# Design review: an antibody Fv against an archaeal ASCH domain-containing protein

## The starting design and how it sat

The starting design was an antibody Fv modelled against an ASCH domain-containing protein from Archaea. Nothing was measured experimentally; all structures and effects on binding were computed predictions.

Target sequence: MKALSLKQPWADLIVQGKKIIETRKWRTNFRGEFYIHASKSFDKKNCESFGIKNPVTGALIGKVELVNVKEYKNKKEFDEDYRKHFAKNFVRYGYLLRNIKRINPVPYKGKLNFFEVKTKHLNSV

Starting design: VH: QVQLVESGPGLVQPSQSLSITCTVSGFSISNYDLHWVRQSPGKGLEWLGVIFEYDIIRYNAAFISRLSITKDNSKSQVFFKMNSLQPNDTAVYYCDRQPTSSDQTGYWGQGTLVTVSA VL: DVLMTQSPLSLPVSLGDQASISCRSSQTFYIYPPSNFLEWYLQKPGQSPKLLIYKVSYRAYGVPDRFSGSGSGTDFTLKISRVEAEDLGVYYCFQMGSSTDTFGGGTKLEIK

In silico complex, binder last:
């Protein structure tokens, strides 16, 4: 199963069901279920803004379904979806997320972009 | 003209389920987010949840265990179901469409009073 | 969750007065762009709430320019430069910048 890394608090906002769009520079043809991975680094200022004191990091924390990819033509269109993505910096693509499932955190190393999760041998490195 | 109209049962017995239909006109519900809000007597407004495109749903965490929101785009209807009602669930229930950058008007239904007998 | 505390709970005025209503959040929910997170509503007796202000300071369609919103961080204010009879009712703030959307408790604007 694929995974995607995000910094906290944005990983937690997804698994709480608040953030339903993940914003990225590049489109993807991938559709289906994937893990939400909380990256090792986190955004302390924004975690405080969302009331997240001790964010889970360096771990798989949930699963979601990528159902569609939305293209934003300009910053105006991007900002219209602010309540869905919580991102300040304009990027071209939004990944629409459905069927959020929280899991008990599983320590795992993150990678750039979508990456494969190896079952049975988590944290083998 | 944009219009939202809630239709509900009026009176509900304790522990029963509540079903409310929001019927819209003047816009396609496939293009807009539809929110549910209630107003209890002597209390303020409470946000309950929202249904987005692709039937993506966000619930108020306090209600997630007993609340279900669905829609039917072809009927221009959004459905609200809440289980296990108690007397403190007595409220006016609203559906609303919040403003966008292309339409800066917020549209609310007139609301439907639901009374849970004591 | 973010608690929204409004003050005063009741604001008696004379017609033509300036009115000022405060909304304070229990936490910052400031994220760029900051204006997307706070709205003000007016509910007249027997009516549904009507949107007055969105994105902290932008007037909704058809709202007179005597209404203005301001604020940042945890402190937000709605001002009415000259109160008219049609402005009487209960005012609510509403935040959408945290994990749960929340309304304030309301401020009743009423005649002295």
């Amino acid at each position: 199963m694929k995974a995607l890394s995000l910094k906290q608090p944005w990983a937690d906002l997804i698994v709480q069901g608040k953030k339903i769009i993940e914003t990225r520079k590049w489109r993807t043809n991938f559709r289906g279920e994937f893990y939400i991975h909380a990256s090792k680094s986190f955004d302390k200022k924004n975690c405080e803004s969302f009331g997240i004191k001790n964010p889970v990091t360096g771990a798989l924390i949930g699963k979601v379904e990528l159902v569609n990819v939305k293209e934003y033509k300009n910053k105006k269109e991007f900002d219209e979806d602010y309540r869905k993505h919580f991102a300040k910096n304009f990027v071209r693509y939004g990944y629409l997320l459905r069927n959020i499932k929280r899991i008990n955190p599983v320590p795992y190393k993150g990678k750039l972009n979508f990456f494969e999760v190896k079952t049975k041998h988590l944290n083998s490195v | 003209q944009v219009q939202l109209v809630e239709s509900g049962p009026g009176l509900v017995q304790p522990s029963q389920s509540l079903s409310i239909t929001c019927t819209v006109s003047g816009f396609s519900i496939s293009n807009y987010d539809l929110h549910w809000v209630r107003q209890s007597p002597g209390k303020g407004l409470e946000w309950l949840g929202v249904i987005f495109e692709y039937d993506i749903i966000r619930y108020n965490a306090a209600f997630i265990s007993r609340l279900s929101i669905t829609k039917d785009n072809s009927k221009s209807q959004v459905f609200f179901k809440m289980n296990s009602l108690q007397p403190n669930d007595t409220a006016v229930y609203y559906c609303d469409r919040q403003p966008t950058s292309s339409d800066q008007t917020g549209y609310w239904g007139q609301g439907t009073l639901v009374t849970v007998s004591a | 969750d973010v608690l929204m505390t409004q003050s005063p709970l009741s604001l008696p005025v004379s017609l033509g007065d300036q009115a000022s209503i405060s909304c304070r959040s229990s936490q910052t929910f400031y994220i760029y762009p900051p204006s997307n997170f706070l709205e003000w509503y007016l509910q007249k007796p027997g009516q549904s709430p009507k949107l007055l202000i969105y994105k902290v300071s932008y007037r909704a369609y058809g709202v007179p320019d005597r209404f203005s919103g301001s604020g940042s961080g945890t402190d937000f204010t709605l001002k009415i430069s000259r109160v008219e009879a049609e402005d009487l009712g209960v005012y609510y703030c509403f935040q959408m910048g945290s994990s749960t959307d929340t309304f304030g408790g309301g401020t009743k604007l009423e005649i002295k």

Numbering is sequential along each chain, and binder residues are marked heavy-chain or light-chain.

In CDR-H2, heavy-chain F52, Y54 and I56 covered a patch that included target I20, V67, L96 and L97. Around it, heavy-chain D33 and E53 formed salt bridges with target K84 and K70, respectively. Light-chain Y32, F37 and M96 rested against target K88, Y82 and R83, in that order.

## The heavy-chain loops and the light-chain rim

Heavy-chain T105V, in CDR-H3, was predicted to be strongly damaging. The threonine had no stable contact with the target, yet the variant could not be placed reliably. The contacts did not explain this loss.

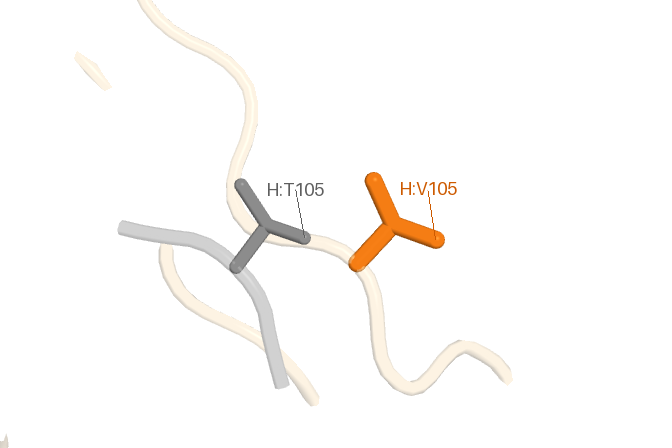
Heavy-chain T105V, with no target residue near enough to draw; close-ups show old side chains in gray, new ones in orange and target residues in blue. The close-ups each come from a single predicted structure, whose polar contacts are dashed; only those that persist from model to model count as bonds in the text.

With heavy-chain I56S, in CDR-H2, the modelled interface deteriorated. The isoleucine had lain against target I20, L96, L97 and R98, and the variant's placement was uncertain. In this setting, a small polar residue probably gave up useful hydrophobic contact.

Combining heavy-chain E53W and S101T with light-chain N36E was predicted to be very damaging. The glutamate had paired with target K70 and touched L96, the serine had hydrogen-bonded to target E80, and the asparagine had no regular partner. No dependable pose emerged, and no single edit could be blamed.

These CDR-H2, CDR-H3 and CDR-L1 edits were set aside.

Wait—

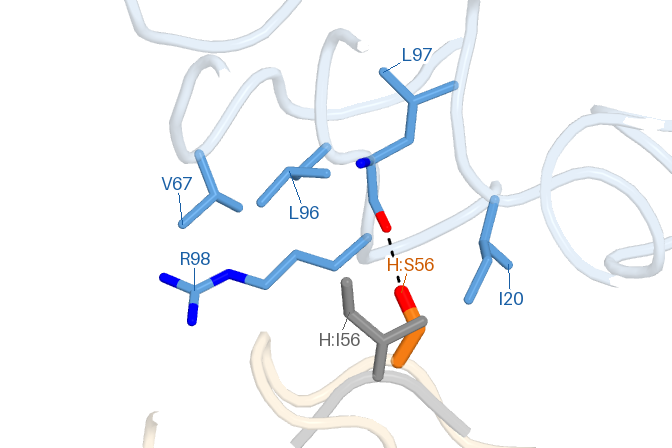
Heavy-chain I56S beside target I20, V67, L96, L97 and R98.



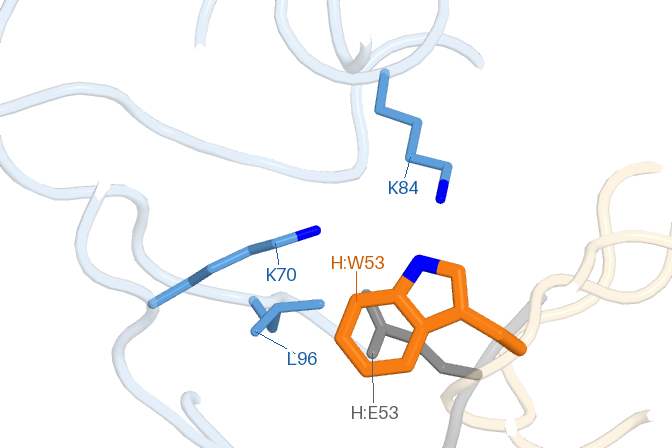
Heavy-chain E53W, laid onto the incumbent's pose, with target K70, K84 and L96.

Light-chain F29Y, G97H and S99G together made the modelled interface deteriorate. The CDR-L1 phenylalanine had only grazed target S49; in CDR-L3, the serine had brushed target K18 and the glycine had no lasting contact. Removing one glycine and adding another may have altered the loop's shape, but the pose was too uncertain to tell.

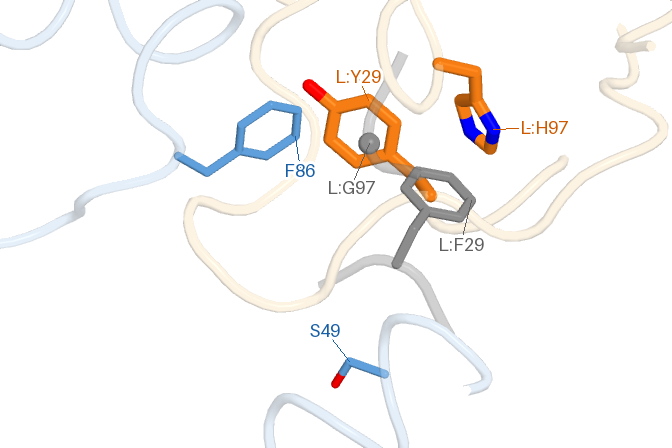
Light-chain F29Y and G97H with target S49 and F86.

Heavy-chain R58Q, in CDR-H2, was predicted to be highly damaging. The arginine had leaned on target K18 and hydrogen-bonded to its backbone. The variant found no convincing pose, perhaps because the shorter glutamine could not maintain that contact in this arrangement.

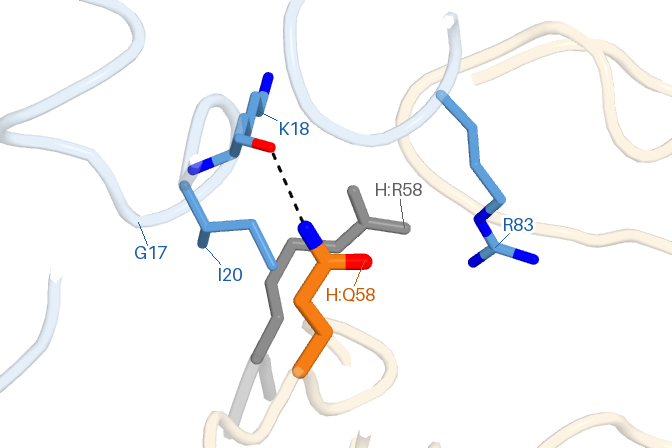
Heavy-chain R58Q near target G17, K18, I20 and R83.

The modelled interface deteriorated with light-chain S99R. The serine had been at the edge of contact with target K18, so arginine may have brought like charges together, although there was no reliable pose to confirm it. The starting design remained the incumbent.

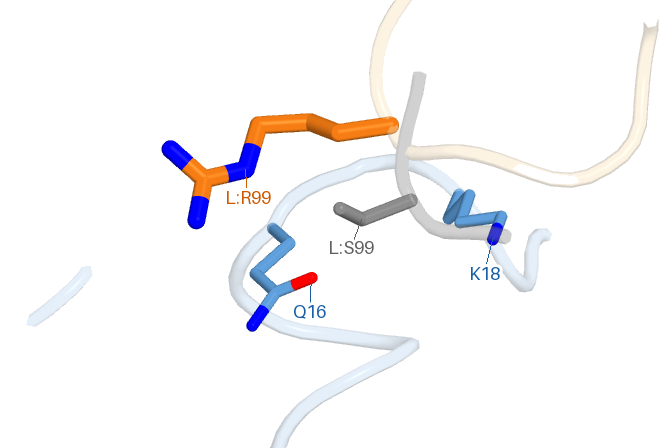
Light-chain S99R with target Q16 and K18.

## The target's I20 patch and the surface around R83

Heavy-chain Y54F with light-chain P33L and S98V was predicted to be advantageous, and this variant became the incumbent. The tyrosine had touched target V67 and N68, hydrogen-bonding to N68 and, through a backbone bond, to R98. The pose shifted, and phenylalanine settled on target I20 and L96 instead. Two previously unengaged positions also joined in: light-chain L33 met target Y82 and R83, and light-chain V98 met target K18 and F86.

Elsewhere, light-chain Y32 gained target F50, while heavy-chain E53 lost target L96 and heavy-chain I56 lost both L96 and L97. Nonpolar contact on both chains plausibly outweighed these losses, though no edit was tested alone.

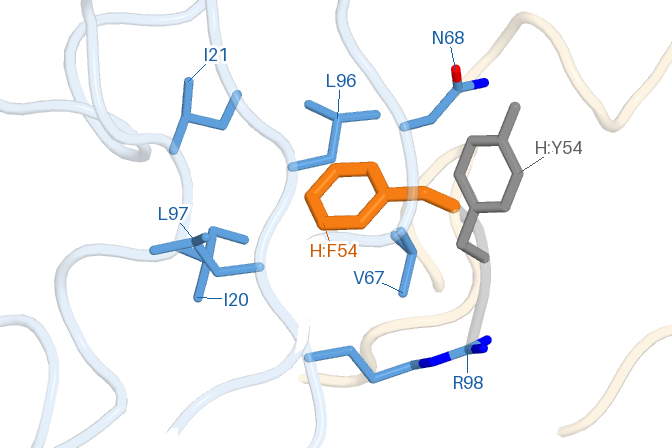
Heavy-chain Y54F among target I20, I21, V67, N68, L96, L97 and R98.

Pairing heavy-chain F52K with light-chain V98R made the modelled interface deteriorate sharply. The phenylalanine had covered target I20 and K84, and the valine target K18 and F86. Both edits put positive charge where a nonpolar group had met a lysine, which may explain why no trustworthy pose remained.

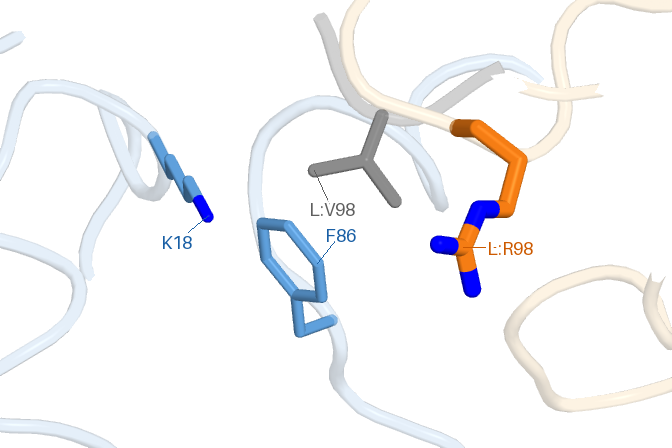
Light-chain V98R, overlaid on the incumbent's pose, with target K18 and F86.

Heavy-chain R58T plus light-chain D101N was predicted to be severely damaging. The arginine had hydrogen-bonded to the backbones of target K18 and R83, despite lying near R83's positive charge, while the CDR-L3 aspartate had formed a salt bridge with R83. The variant could not be positioned with confidence. Threonine's short reach, the lost negative charge or both could have been responsible.

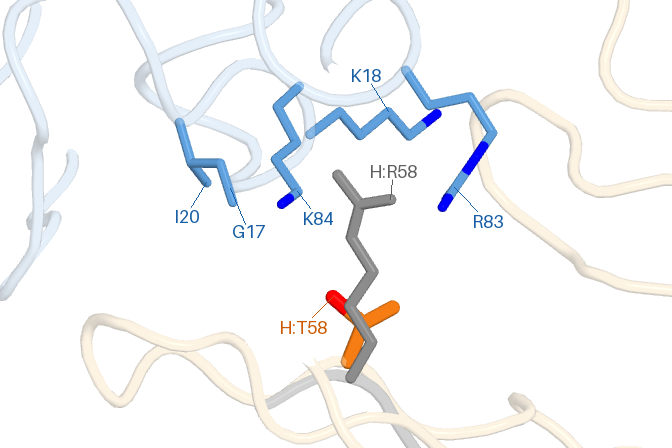
Heavy-chain R58T with target G17, K18, I20, R83 and K84.

When heavy-chain I56S and R58Q were made together, the modelled interface improved, and both edits were carried forward. Serine kept the isoleucine's contacts with target I20 and R98 and added a hydrogen bond to the L97 backbone. Glutamine bonded to the backbones of target G17 and K18 and to R83, replacing a close approach of like charges. Heavy-chain F54 gained target L97. Lost were the salt bridge from heavy-chain E53 to target K70 and the contacts of heavy-chain S101 with target K76 and light-chain Y32 with target F50.

Each edit alone had been predicted to damage the starting design. The shifted pose may have made room for them, since isoleucine was already contributing fewer contacts, or they may have depended on each other.

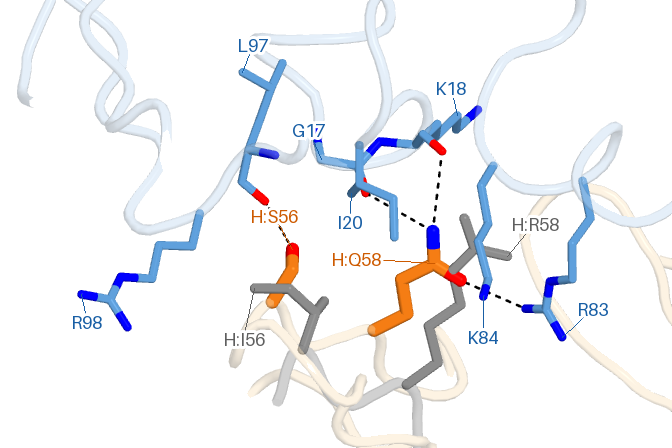
Heavy-chain I56S and R58Q with target G17, K18, I20, R83, L97 and R98.

Heavy-chain F52R was predicted to be strongly damaging. It removed the ring lying against target I20 and K84, and left the placement unresolved. As with the earlier variant carrying lysine here, a positive side chain probably suited neither neighbour.

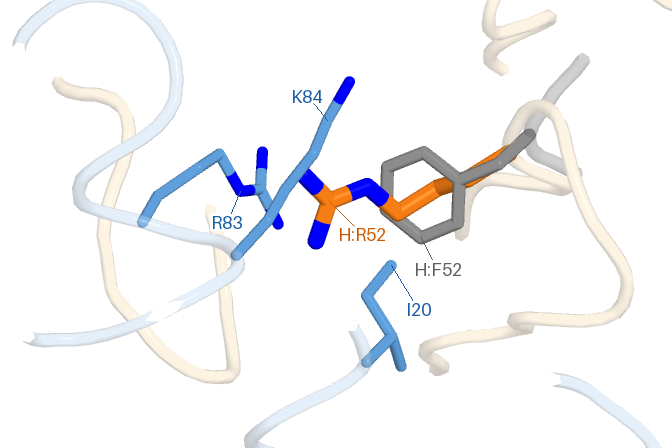
Heavy-chain F52R, superimposed on the incumbent's pose, with target I20, R83 and K84.

With heavy-chain D33N and S101R, the modelled interface deteriorated greatly. In CDR-H1, the aspartate's salt bridge to target K84 gave way to a glancing contact. In CDR-H3, arginine replaced serine's hydrogen bond to target E80 with packing and a salt bridge. The K84 pairing may have mattered more than the new one, though arginine could have carried its own cost.

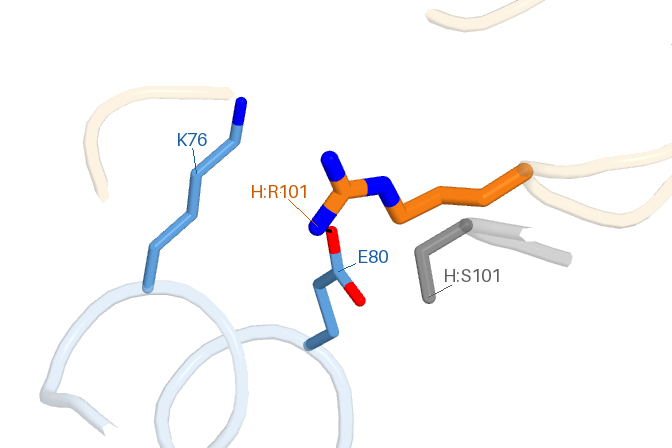
Heavy-chain S101R with target K76 and E80.

Heavy-chain S56K was predicted to be very damaging. Serine had fitted against target I20 and R98 and bonded to the L97 backbone. Lysine yielded no credible pose, possibly because it was long and positively charged beside target R98.

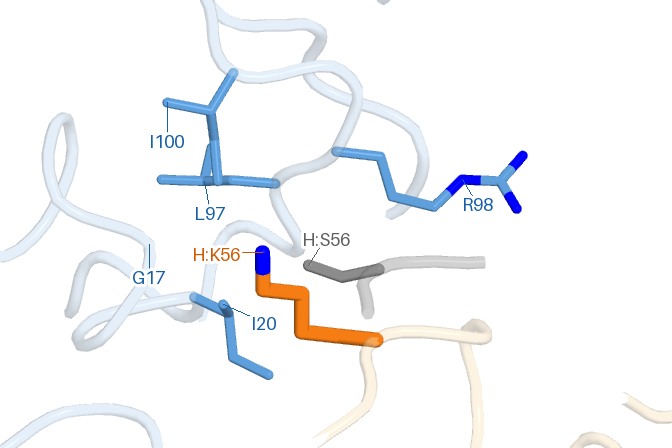
Heavy-chain S56K near target G17, I20, L97, R98 and I100.

## CDR-L1 and the CDR-H2 edge at target R98

Light-chain P34L was predicted to be advantageous and entered the incumbent. Proline had made no persistent contact, whereas leucine reached target R83. Light-chain F29 also settled onto target S49, and light-chain I31 onto target F50 and Y82. Replacing proline may have freed CDR-L1 to lie closer while adding nonpolar surface.

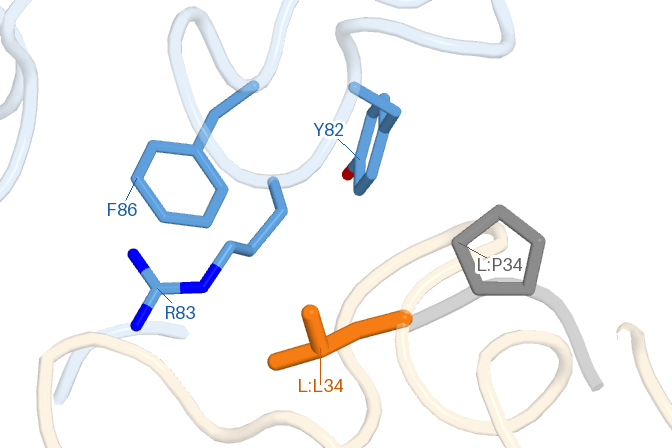
Light-chain P34L with target Y82, R83 and F86.

Heavy-chain S56A with light-chain L34D and F37R made the modelled interface deteriorate. Alanine kept target I20 but lost R98, and aspartate gave up leucine's contact with target R83. Arginine traded phenylalanine's packing against target E80 and Y82 for a hydrogen bond to the E80 backbone. Light-chain I31 also lost target F50 and Y82. Reduced packing was a likely cause, but the edits' shares could not be separated.

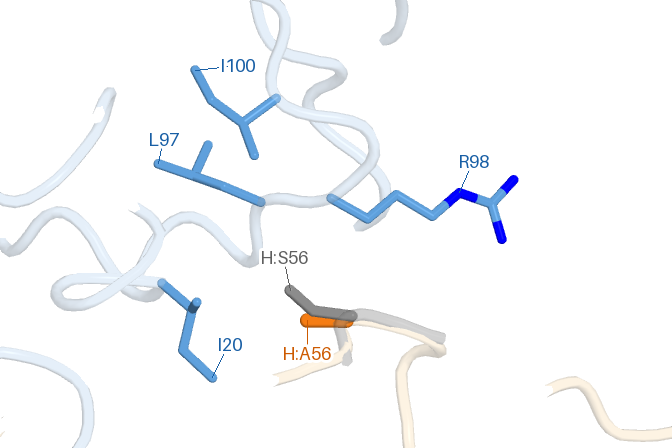
Heavy-chain S56A with target I20, L97, R98 and I100.

Heavy-chain D55G was predicted to be tolerated, with essentially no change, and the incumbent was kept. The aspartate had formed a salt bridge with target R98, which glycine scarcely reached. That bridge apparently contributed little overall.

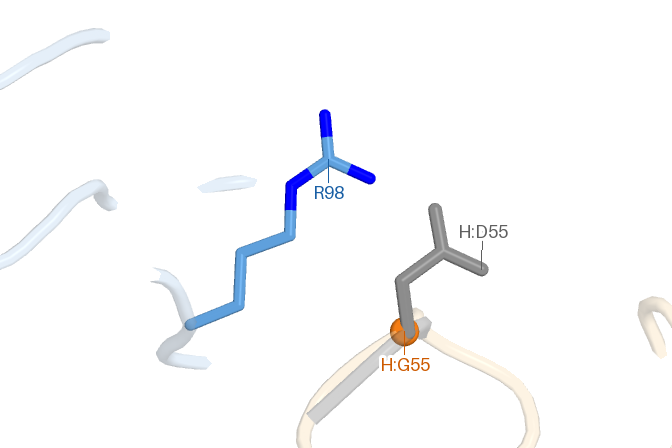
Heavy-chain D55G beside target R98.

## The whole interface

The best design carried heavy-chain Y54F, I56S and R58Q and light-chain P33L, P34L and S98V. Its interface was confidently modelled and predicted to be much improved over the start.

Final design: VH: QVQLVESGPGLVQPSQSLSITCTVSGFSISNYDLHWVRQSPGKGLEWLGVIFEFDSIQYNAAFISRLSITKDNSKSQVFFKMNSLQPNDTAVYYCDRQPTSSDQTGYWGQGTLVTVSA VL: DVLMTQSPLSLPVSLGDQASISCRSSQTFYIYLLSNFLEWYLQKPGQSPKLLIYKVSYRAYGVPDRFSGSGSGTDFTLKISRVEAEDLGVYYCFQMGVSTDTFGGGTKLEIK

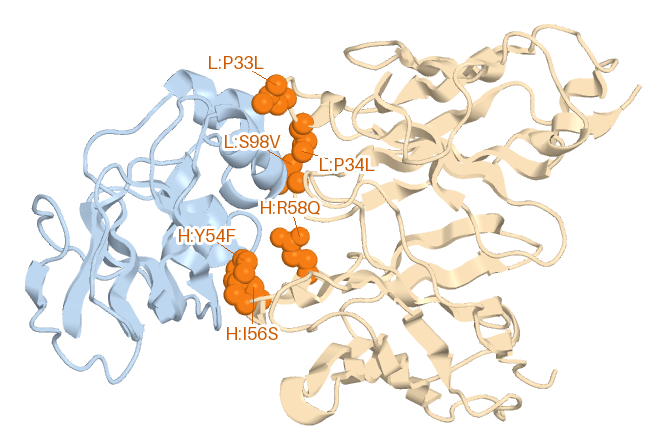
The final complex, with the target in pale blue, the binder in pale orange and side chains that differ from the start as orange spheres.

The predictions favored aromatic residues at heavy-chain 52 and 54, covering target I20, K84 and the L96–L97 strand. They also favored hydrophobic side chains at light-chain 31, 33, 34 and 37 around target Y82 and R83, and at light-chain 98 against target K18 and F86. Acidic heavy-chain D33 and light-chain D101, facing target K84 and R83, looked worth keeping, though neither was edited alone. A small serine at heavy-chain 56 and a neutral, hydrogen-bonding glutamine at 58 were favored only as a pair, in the shifted pose.

The predictions argued against valine at heavy-chain 105 and against new positive charges near the target's lysines and arginines, especially at heavy-chain 52 and 56 and in CDR-L3.